Scientist: The target is a YbgC/FadM family acyl-CoA thioesterase from Gammaproteobacteria.

Target sequence: MAMTSSSISTYLNNQPGNPMTANNANTNPTSSFNYRVYYEHTDSGGVVYHSRYLNFFERGRTDWLRERNIIQSDLQQDHNIVYAVTLANLSFKKPARMDDALTVTCQMTKIKRASVEFYQEMYNQHKVLLATVYIKAACLKADTFTVMALPKQLKEDLIK

Starting minibinder: MKIEKETFKNDDGDDVLRLKMTYPKYIIYPQFTFKLDGGLDVSEENIPDEGAPVPPFILEKKLELFKF

The predicted pose of the binder on its target:
Amino acid sequence: MAMTSSSISTYLNNQPGNPMTANNANTNPTSSFNYRVYYEHTDSGGVVYHSRYLNFFERGRTDWLRERNIIQSDLQQDHNIVYAVTLANLSFKKPARMDDALTVTCQMTKIKRASVEFYQEMYNQHKVLLATVYIKAACLKADTFTVMALPKQLKEDLIK
Amino acid sequence: MKIEKETFKNDDGDDVLRLKMTYPKYIIYPQFTFKLDGGLDVSEENIPDEGAPVPPFILEKKLELFKF
Repeated sequence: MAMTSSSISTYLNNQPGNPMTANNANTNPTSSFNYRVYYEHTDSGGVVYHSRYLNFFERGRTDWLRERNIIQSDLQQDHNIVYAVTLANLSFKKPARMDDALTVTCQMTKIKRASVEFYQEMYNQHKVLLATVYIKAACLKADTFTVMALPKQLKEDLIK
Repeated sequence: MKIEKETFKNDDGDDVLRLKMTYPKYIIYPQFTFKLDGGLDVSEENIPDEGAPVPPFILEKKLELFKF
């Protein structure tokens, strides 16, 4: 099932870097993952490209899923399921640089019939906040890329 | 595909670039906000018609092209 036509209004009203549901009372736990910046991530001056922040955040979501025994390649191969990002609100606050030891957090903030939402933060080794992202990922049939409901078992695995 | 561009200042004085990318079955609204303190806020949402395939999320390529 496709996103509703009202998503335009939601997009225009979202505040980048400030997710509405980032209330930690009675919420899912936050995981943290560590990644080092290497020159492959940076320009000639050692500054990480903004596009590479998306890759670090994606690793954080992938590792969050792995902690719950959710292996995305198995979902695709065995169950015809892929997750696809359908909304991202990013805030780039400070640069990441060569040799930084990044901490990327990941917290599932909402689960719906056919989608999941995540809030993620990125810190350097000095605990300086570098960037944030709010992500909405839809559950799709891998062969058609059309929206499908989260199967019961997958939904149970996500809330563990 | 049709691309429309709008630039303006928001209430905080930040420069905003908003794009409307129209495809046969969906519209994508990327937005880039260049904060006065040097920060950058980026938003994108993919809005397909009901039952249509969800378009690929292409924000990474846009960030690479603009190199900010």

All structures and binding effects here come from evaluating computer-built interfaces, not from measurement.

What does the binder swap P53Y do?

Colleague: The modelled interface deteriorates. The loop proline grazes target T144, F145 and T146, and the mutant has no reliable pose. Tyrosine may be too bulky there, or the loop may need proline's rigidity.

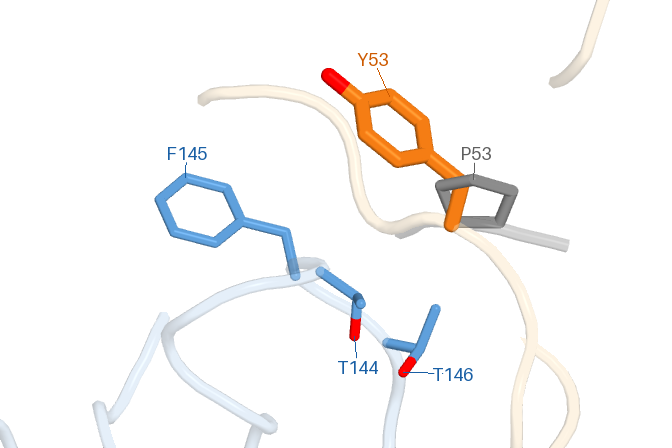
P53Y beside target T144, F145 and T146, with the old side chain gray, the new one orange and target residues blue. Dashes in these pictures mark polar contacts in a single prediction; the text follows the consensus of the predictions, so the two can differ.

Scientist: And Q31Y, in the binder's third strand?

Colleague: Again the modelled interface deteriorates. Q31 has no consistent target contact and the mutant's placement is uncertain, so contacts don't explain it.

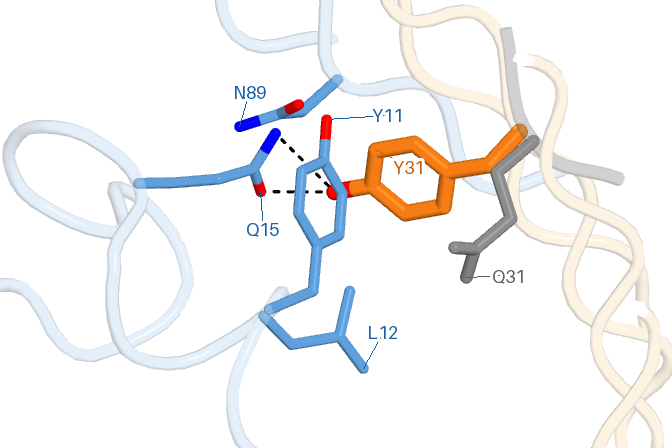
Q31Y with target Y11, L12, Q15 and N89.

Scientist: What about L40D, in the fourth strand?

Colleague: The modelled interface deteriorates sharply. L40 both hydrogen-bonds to target F92, backbone to backbone, and rests against it. With aspartate, no dependable pose emerges. A charge probably suits that aromatic neighbour poorly.

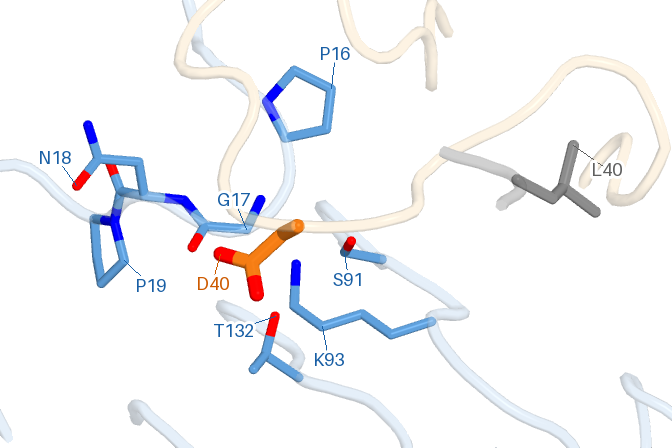
L40D, laid onto the earlier pose, near target P19, S91 and K93.

Scientist: What happens with E60T, in the helix?

Colleague: The modelled interface holds level, so the baseline stays. Binder E60 forms a salt bridge with target R52 and a hydrogen bond to N55; threonine instead leans on target S51. The pose moves, and binder F68 stops packing against target H50. The salt bridge looks dispensable.

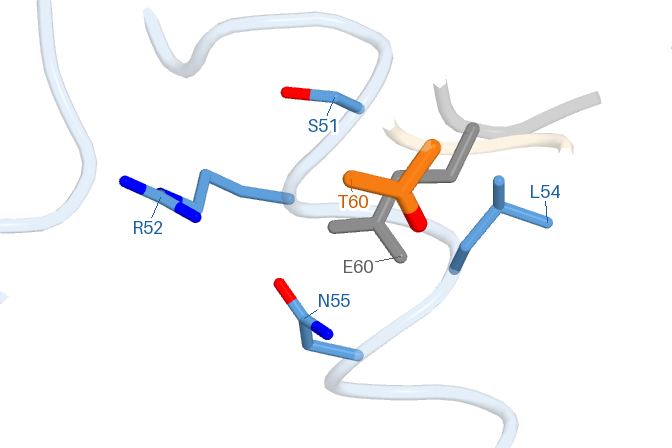
E60T with target S51, R52, L54 and N55.

Scientist: How does L40V/E50D fare?

Colleague: The modelled interface deteriorates, with no trustworthy pose. Binder E50, in a loop, has no regular target contact. Valine might reach target F92 less well than leucine, but the two swaps can't be separated.

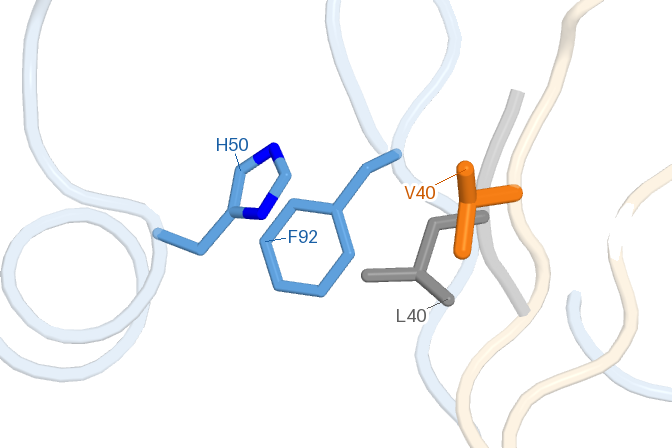
L40V, laid onto the earlier pose, with target H50 and F92.

Scientist: And E60D?

Colleague: The modelled interface improves, making this the baseline. The shorter aspartate gives up the bonds to target R52 and N55 and only brushes L54. The binder repositions, and its L59 loses packing with target L90. Those losses don't explain the gain, and shortening alone seems insufficient, given threonine's result.

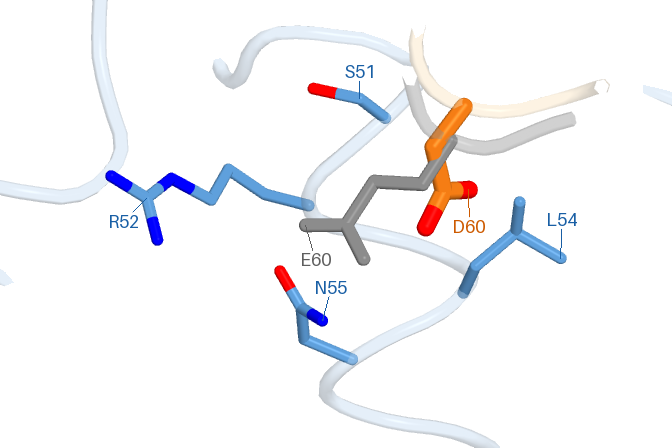
E60D with target S51, R52, L54 and N55.

Scientist: What comes of R18L/V54A?

Colleague: The modelled interface deteriorates badly, and the pose becomes uncertain. In the baseline, R18 in the binder's second strand lies against target L12, while loop residue V54 meets target L140 and shares a backbone hydrogen bond with F145. Alanine offers less hydrophobic surface, though either swap could be responsible.

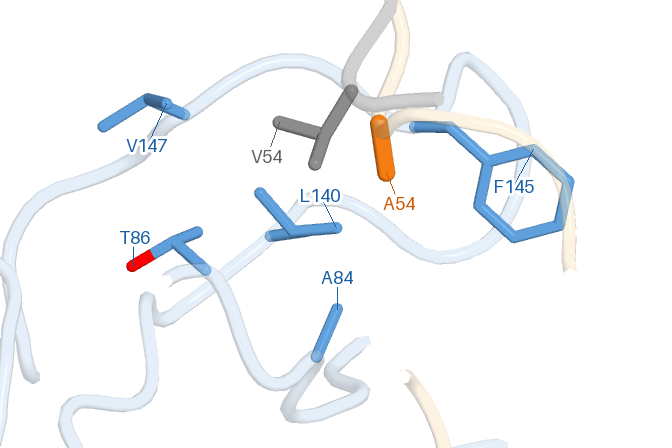
V54A with target T86, L140, F145 and V147.

Scientist: How about P30L, in the third strand?

Colleague: Here the modelled interface improves, and the swap is kept. Neither residue steadily touches the target, but binder E64 gains a hydrogen bond to target S51. The effect may be indirect: leucine restores the backbone NH that proline lacks, which could help the binder's sheet.

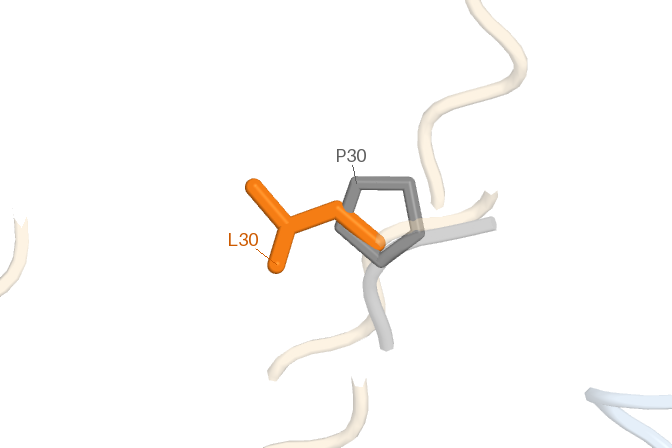
P30L, with no target residue close enough to draw.

Scientist: Does S43T change anything?

Colleague: The modelled interface is much the same, so serine stays. Both hydrogen-bond to target N89 and pack against it, as suits a small hydroxyl-bearing residue. Threonine trades target Y11 for L12, while binder R18 loses its L12 contact.

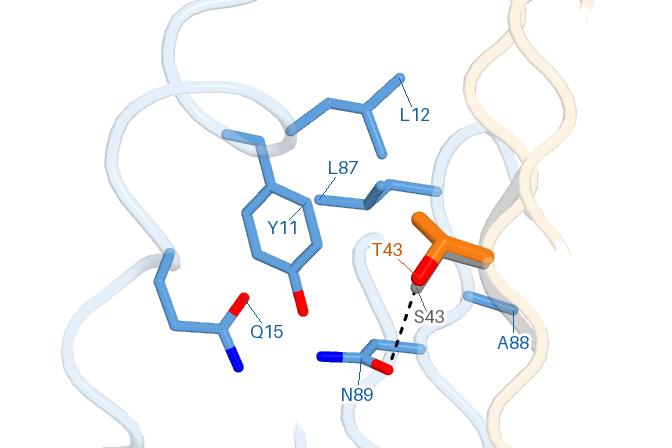
S43T with target Y11, L12 and N89.

Scientist: And I27V?

Colleague: The modelled interface is essentially unchanged, as is the baseline. Neither side chain at this third-strand position engages the target consistently.

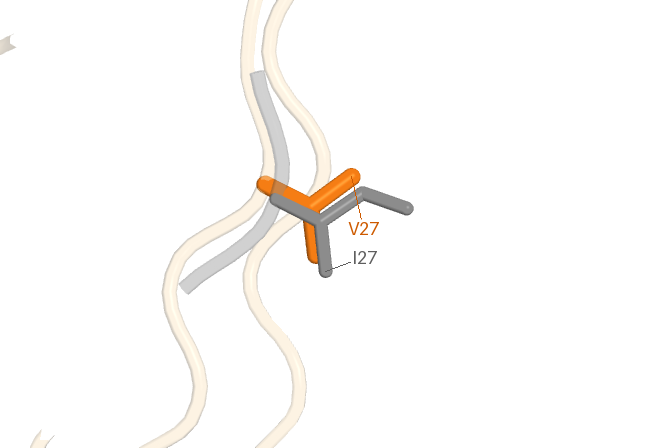
I27V, with no target residue near enough to show.

Scientist: What does E6K/V54E do?

Colleague: It makes the modelled interface deteriorate severely. E6, in the binder's first strand, skims target M3, T4, S5 and I8; lysine makes no lasting contact. Binder E54 lies against target F145 but loses valine's backbone bond to it and the L140 contact. The pose shifts, and binder P53 stops packing on F145. I suspect the charge beside hydrophobic residues, although it isn't tested alone.

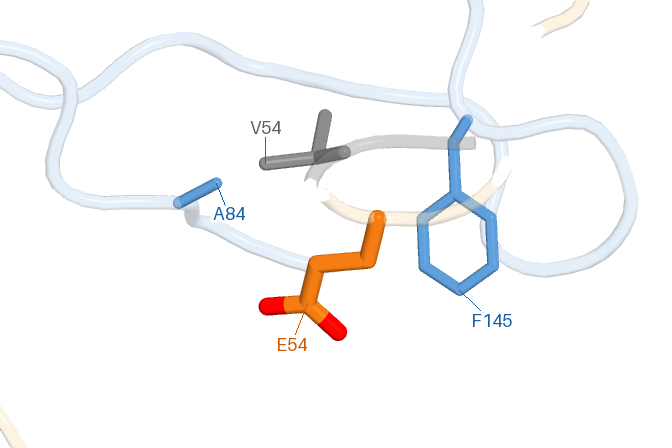
V54E, with the old binder laid onto the new pose, near target A84 and F145.

Scientist: And E6V by itself?

Colleague: The modelled interface neither improves nor deteriorates appreciably, and the baseline stands. Valine retains only a glancing contact with target I8, so glutamate's light contacts seem to matter little.

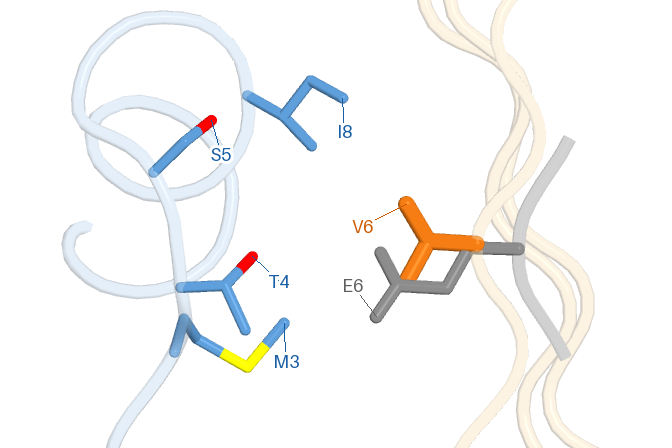
E6V with target M3, T4, S5 and I8.

Scientist: What about V42S/N46L, both in the fourth strand?

Colleague: The modelled interface deteriorates. Their respective backbone bonds to target L90 and T86 survive, but serine loses valine's packing with L90 and F92. As the pose shifts, binder F57 leaves target V85, T86 and L87, binder L59 picks up V85 and T86, and binder L63 gains target L54. A hydroxyl may be unwelcome beside L90 and F92, but N46L could equally be the cause.

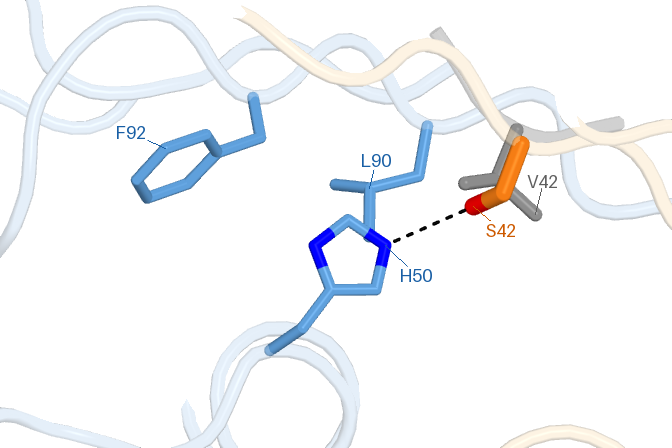
V42S with target H50, L90 and F92.

Scientist: How does L59Y/F68W turn out?

Colleague: With this pair the modelled interface deteriorates. In the helix, tyrosine presses on target L54 and L90, which leucine only grazes. However, the terminal tryptophan loses phenylalanine's contact with target H50. Binder R18 also loses target L12, and binder E64 its bond to target S51. Extra bulk may disturb the surrounding fit.

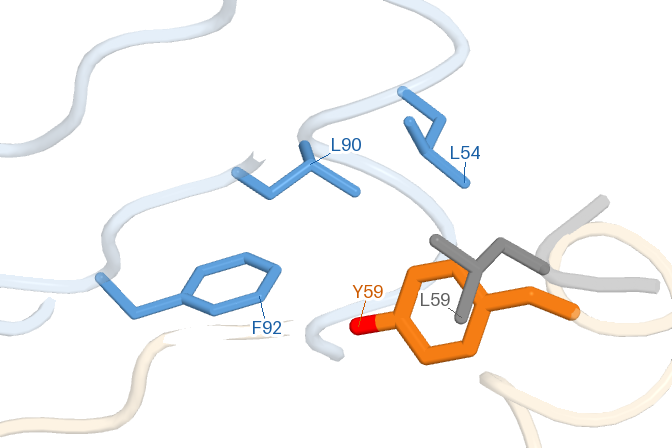
L59Y with target L54, L90 and F92.

Scientist: And F8Y, in the first strand?

Colleague: The modelled interface stays about level, so phenylalanine remains. Neither ring has a stable target contact. Binder E64's bond to target S51 disappears, suggesting that this bond alone isn't decisive.

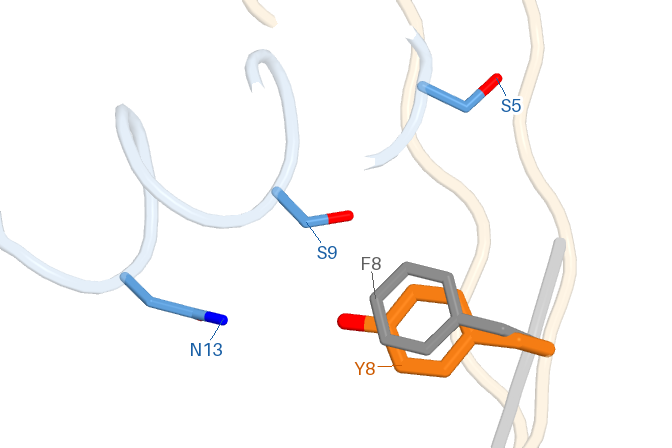
F8Y with target S5, S9 and N13.

Scientist: What does E6S/V42A give?

Colleague: The modelled interface improves, and both swaps enter the baseline. Serine drops glutamate's faint contacts with the target's N-terminus. Alanine keeps the backbone bond to target L90 but sheds the packing with L90 and F92. Binder R18 loses target L12, and binder F57 loses T86 and L87. The contacts don't account for the gain. A small nonpolar residue at 42 might let the strands settle together, but neither swap is isolated.

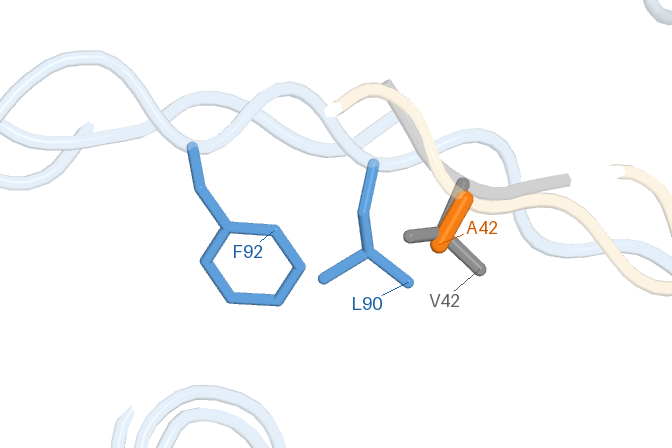
V42A with target L90 and F92.

Scientist: And E64L, in the helix?

Colleague: The modelled interface deteriorates. Glutamate rests against target S51 and hydrogen-bonds to it, whereas leucine finds no steady partner. In the altered pose, binder F57 regains target T86 and L87, but binder L63 loses H50, S51 and F92. A polar residue at 64 may help seat the helix.

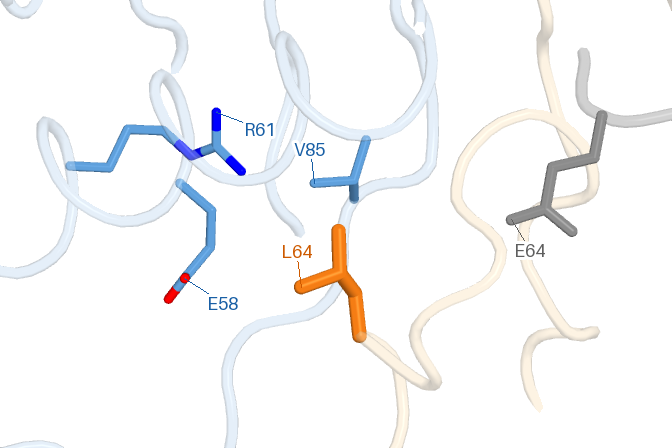
E64L, with the old binder laid onto the new pose, near target E58, R61 and V85.

Scientist: What about A42V/E44Q?

Colleague: Once more the modelled interface deteriorates. Valine recovers the packing with target L90 and F92, and the backbone bonds from binder 42 to L90 and 44 to A88 persist. That fits a preference for alanine, though removing the charge at 44 could also be responsible.

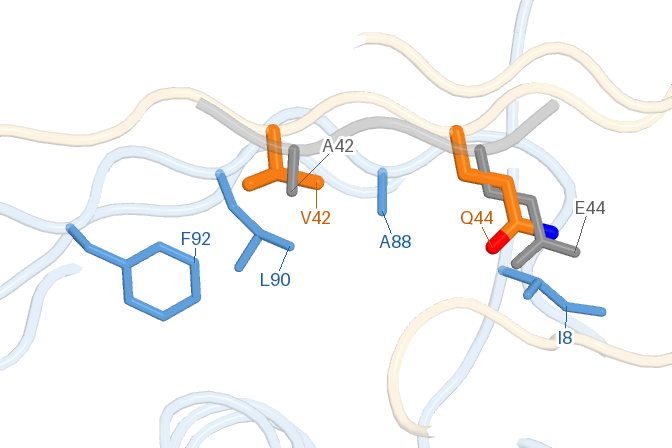
A42V/E44Q with target I8, A88, L90 and F92.

Scientist: Which design comes out best overall?

Colleague: The baseline carrying E6S/P30L/V42A/E60D. Its modelled interface improves greatly on the start, and its pose is predicted with confidence.

Final minibinder: MKIEKSTFKNDDGDDVLRLKMTYPKYIIYLQFTFKLDGGLDASEENIPDEGAPVPPFILDKKLELFKF

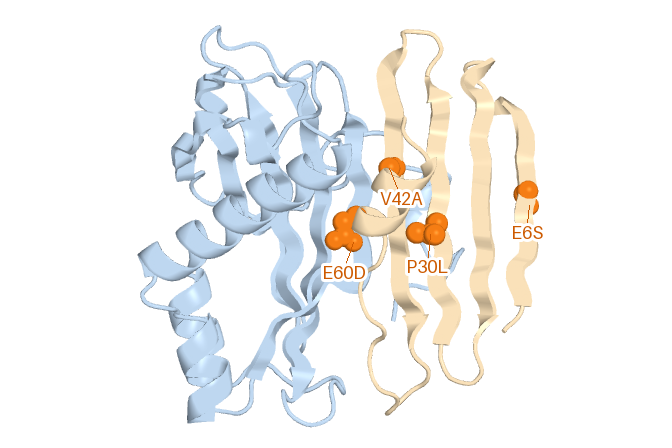
The final complex, with the target pale blue, the binder pale orange and side chains that differ from the start as orange spheres.

Scientist: So what does this target want from a binder?

Colleague: The predictions favor strand pairing, with binder positions 40, 42, 44 and 46 making backbone bonds to target F92, L90, A88 and T86. Along that strand they favor leucine at 40 against F92 and, tentatively, alanine at 42. Between these anchors, binder D41 hydrogen-bonds to target S91, and serine or threonine at 43 to N89.

In the loop, they favor proline at 53 and probably valine at 54 beside target F145 and L140, with binder F57 covering target L54, V85 and A88. In the helix, they favor hydrophobic L63 against target H50, S51 and F92, glutamate at 64 beside S51, and aspartate at 60, even without a salt bridge. Away from direct contact, leucine beats proline at binder 30.

They argue against aspartate at binder 40, tyrosine at 31 or 53, and leucine at 64. Paired swaps also cast doubt on shrinking or charging 54 and enlarging 59 or 68. More contacts do not reliably mean stronger predicted binding.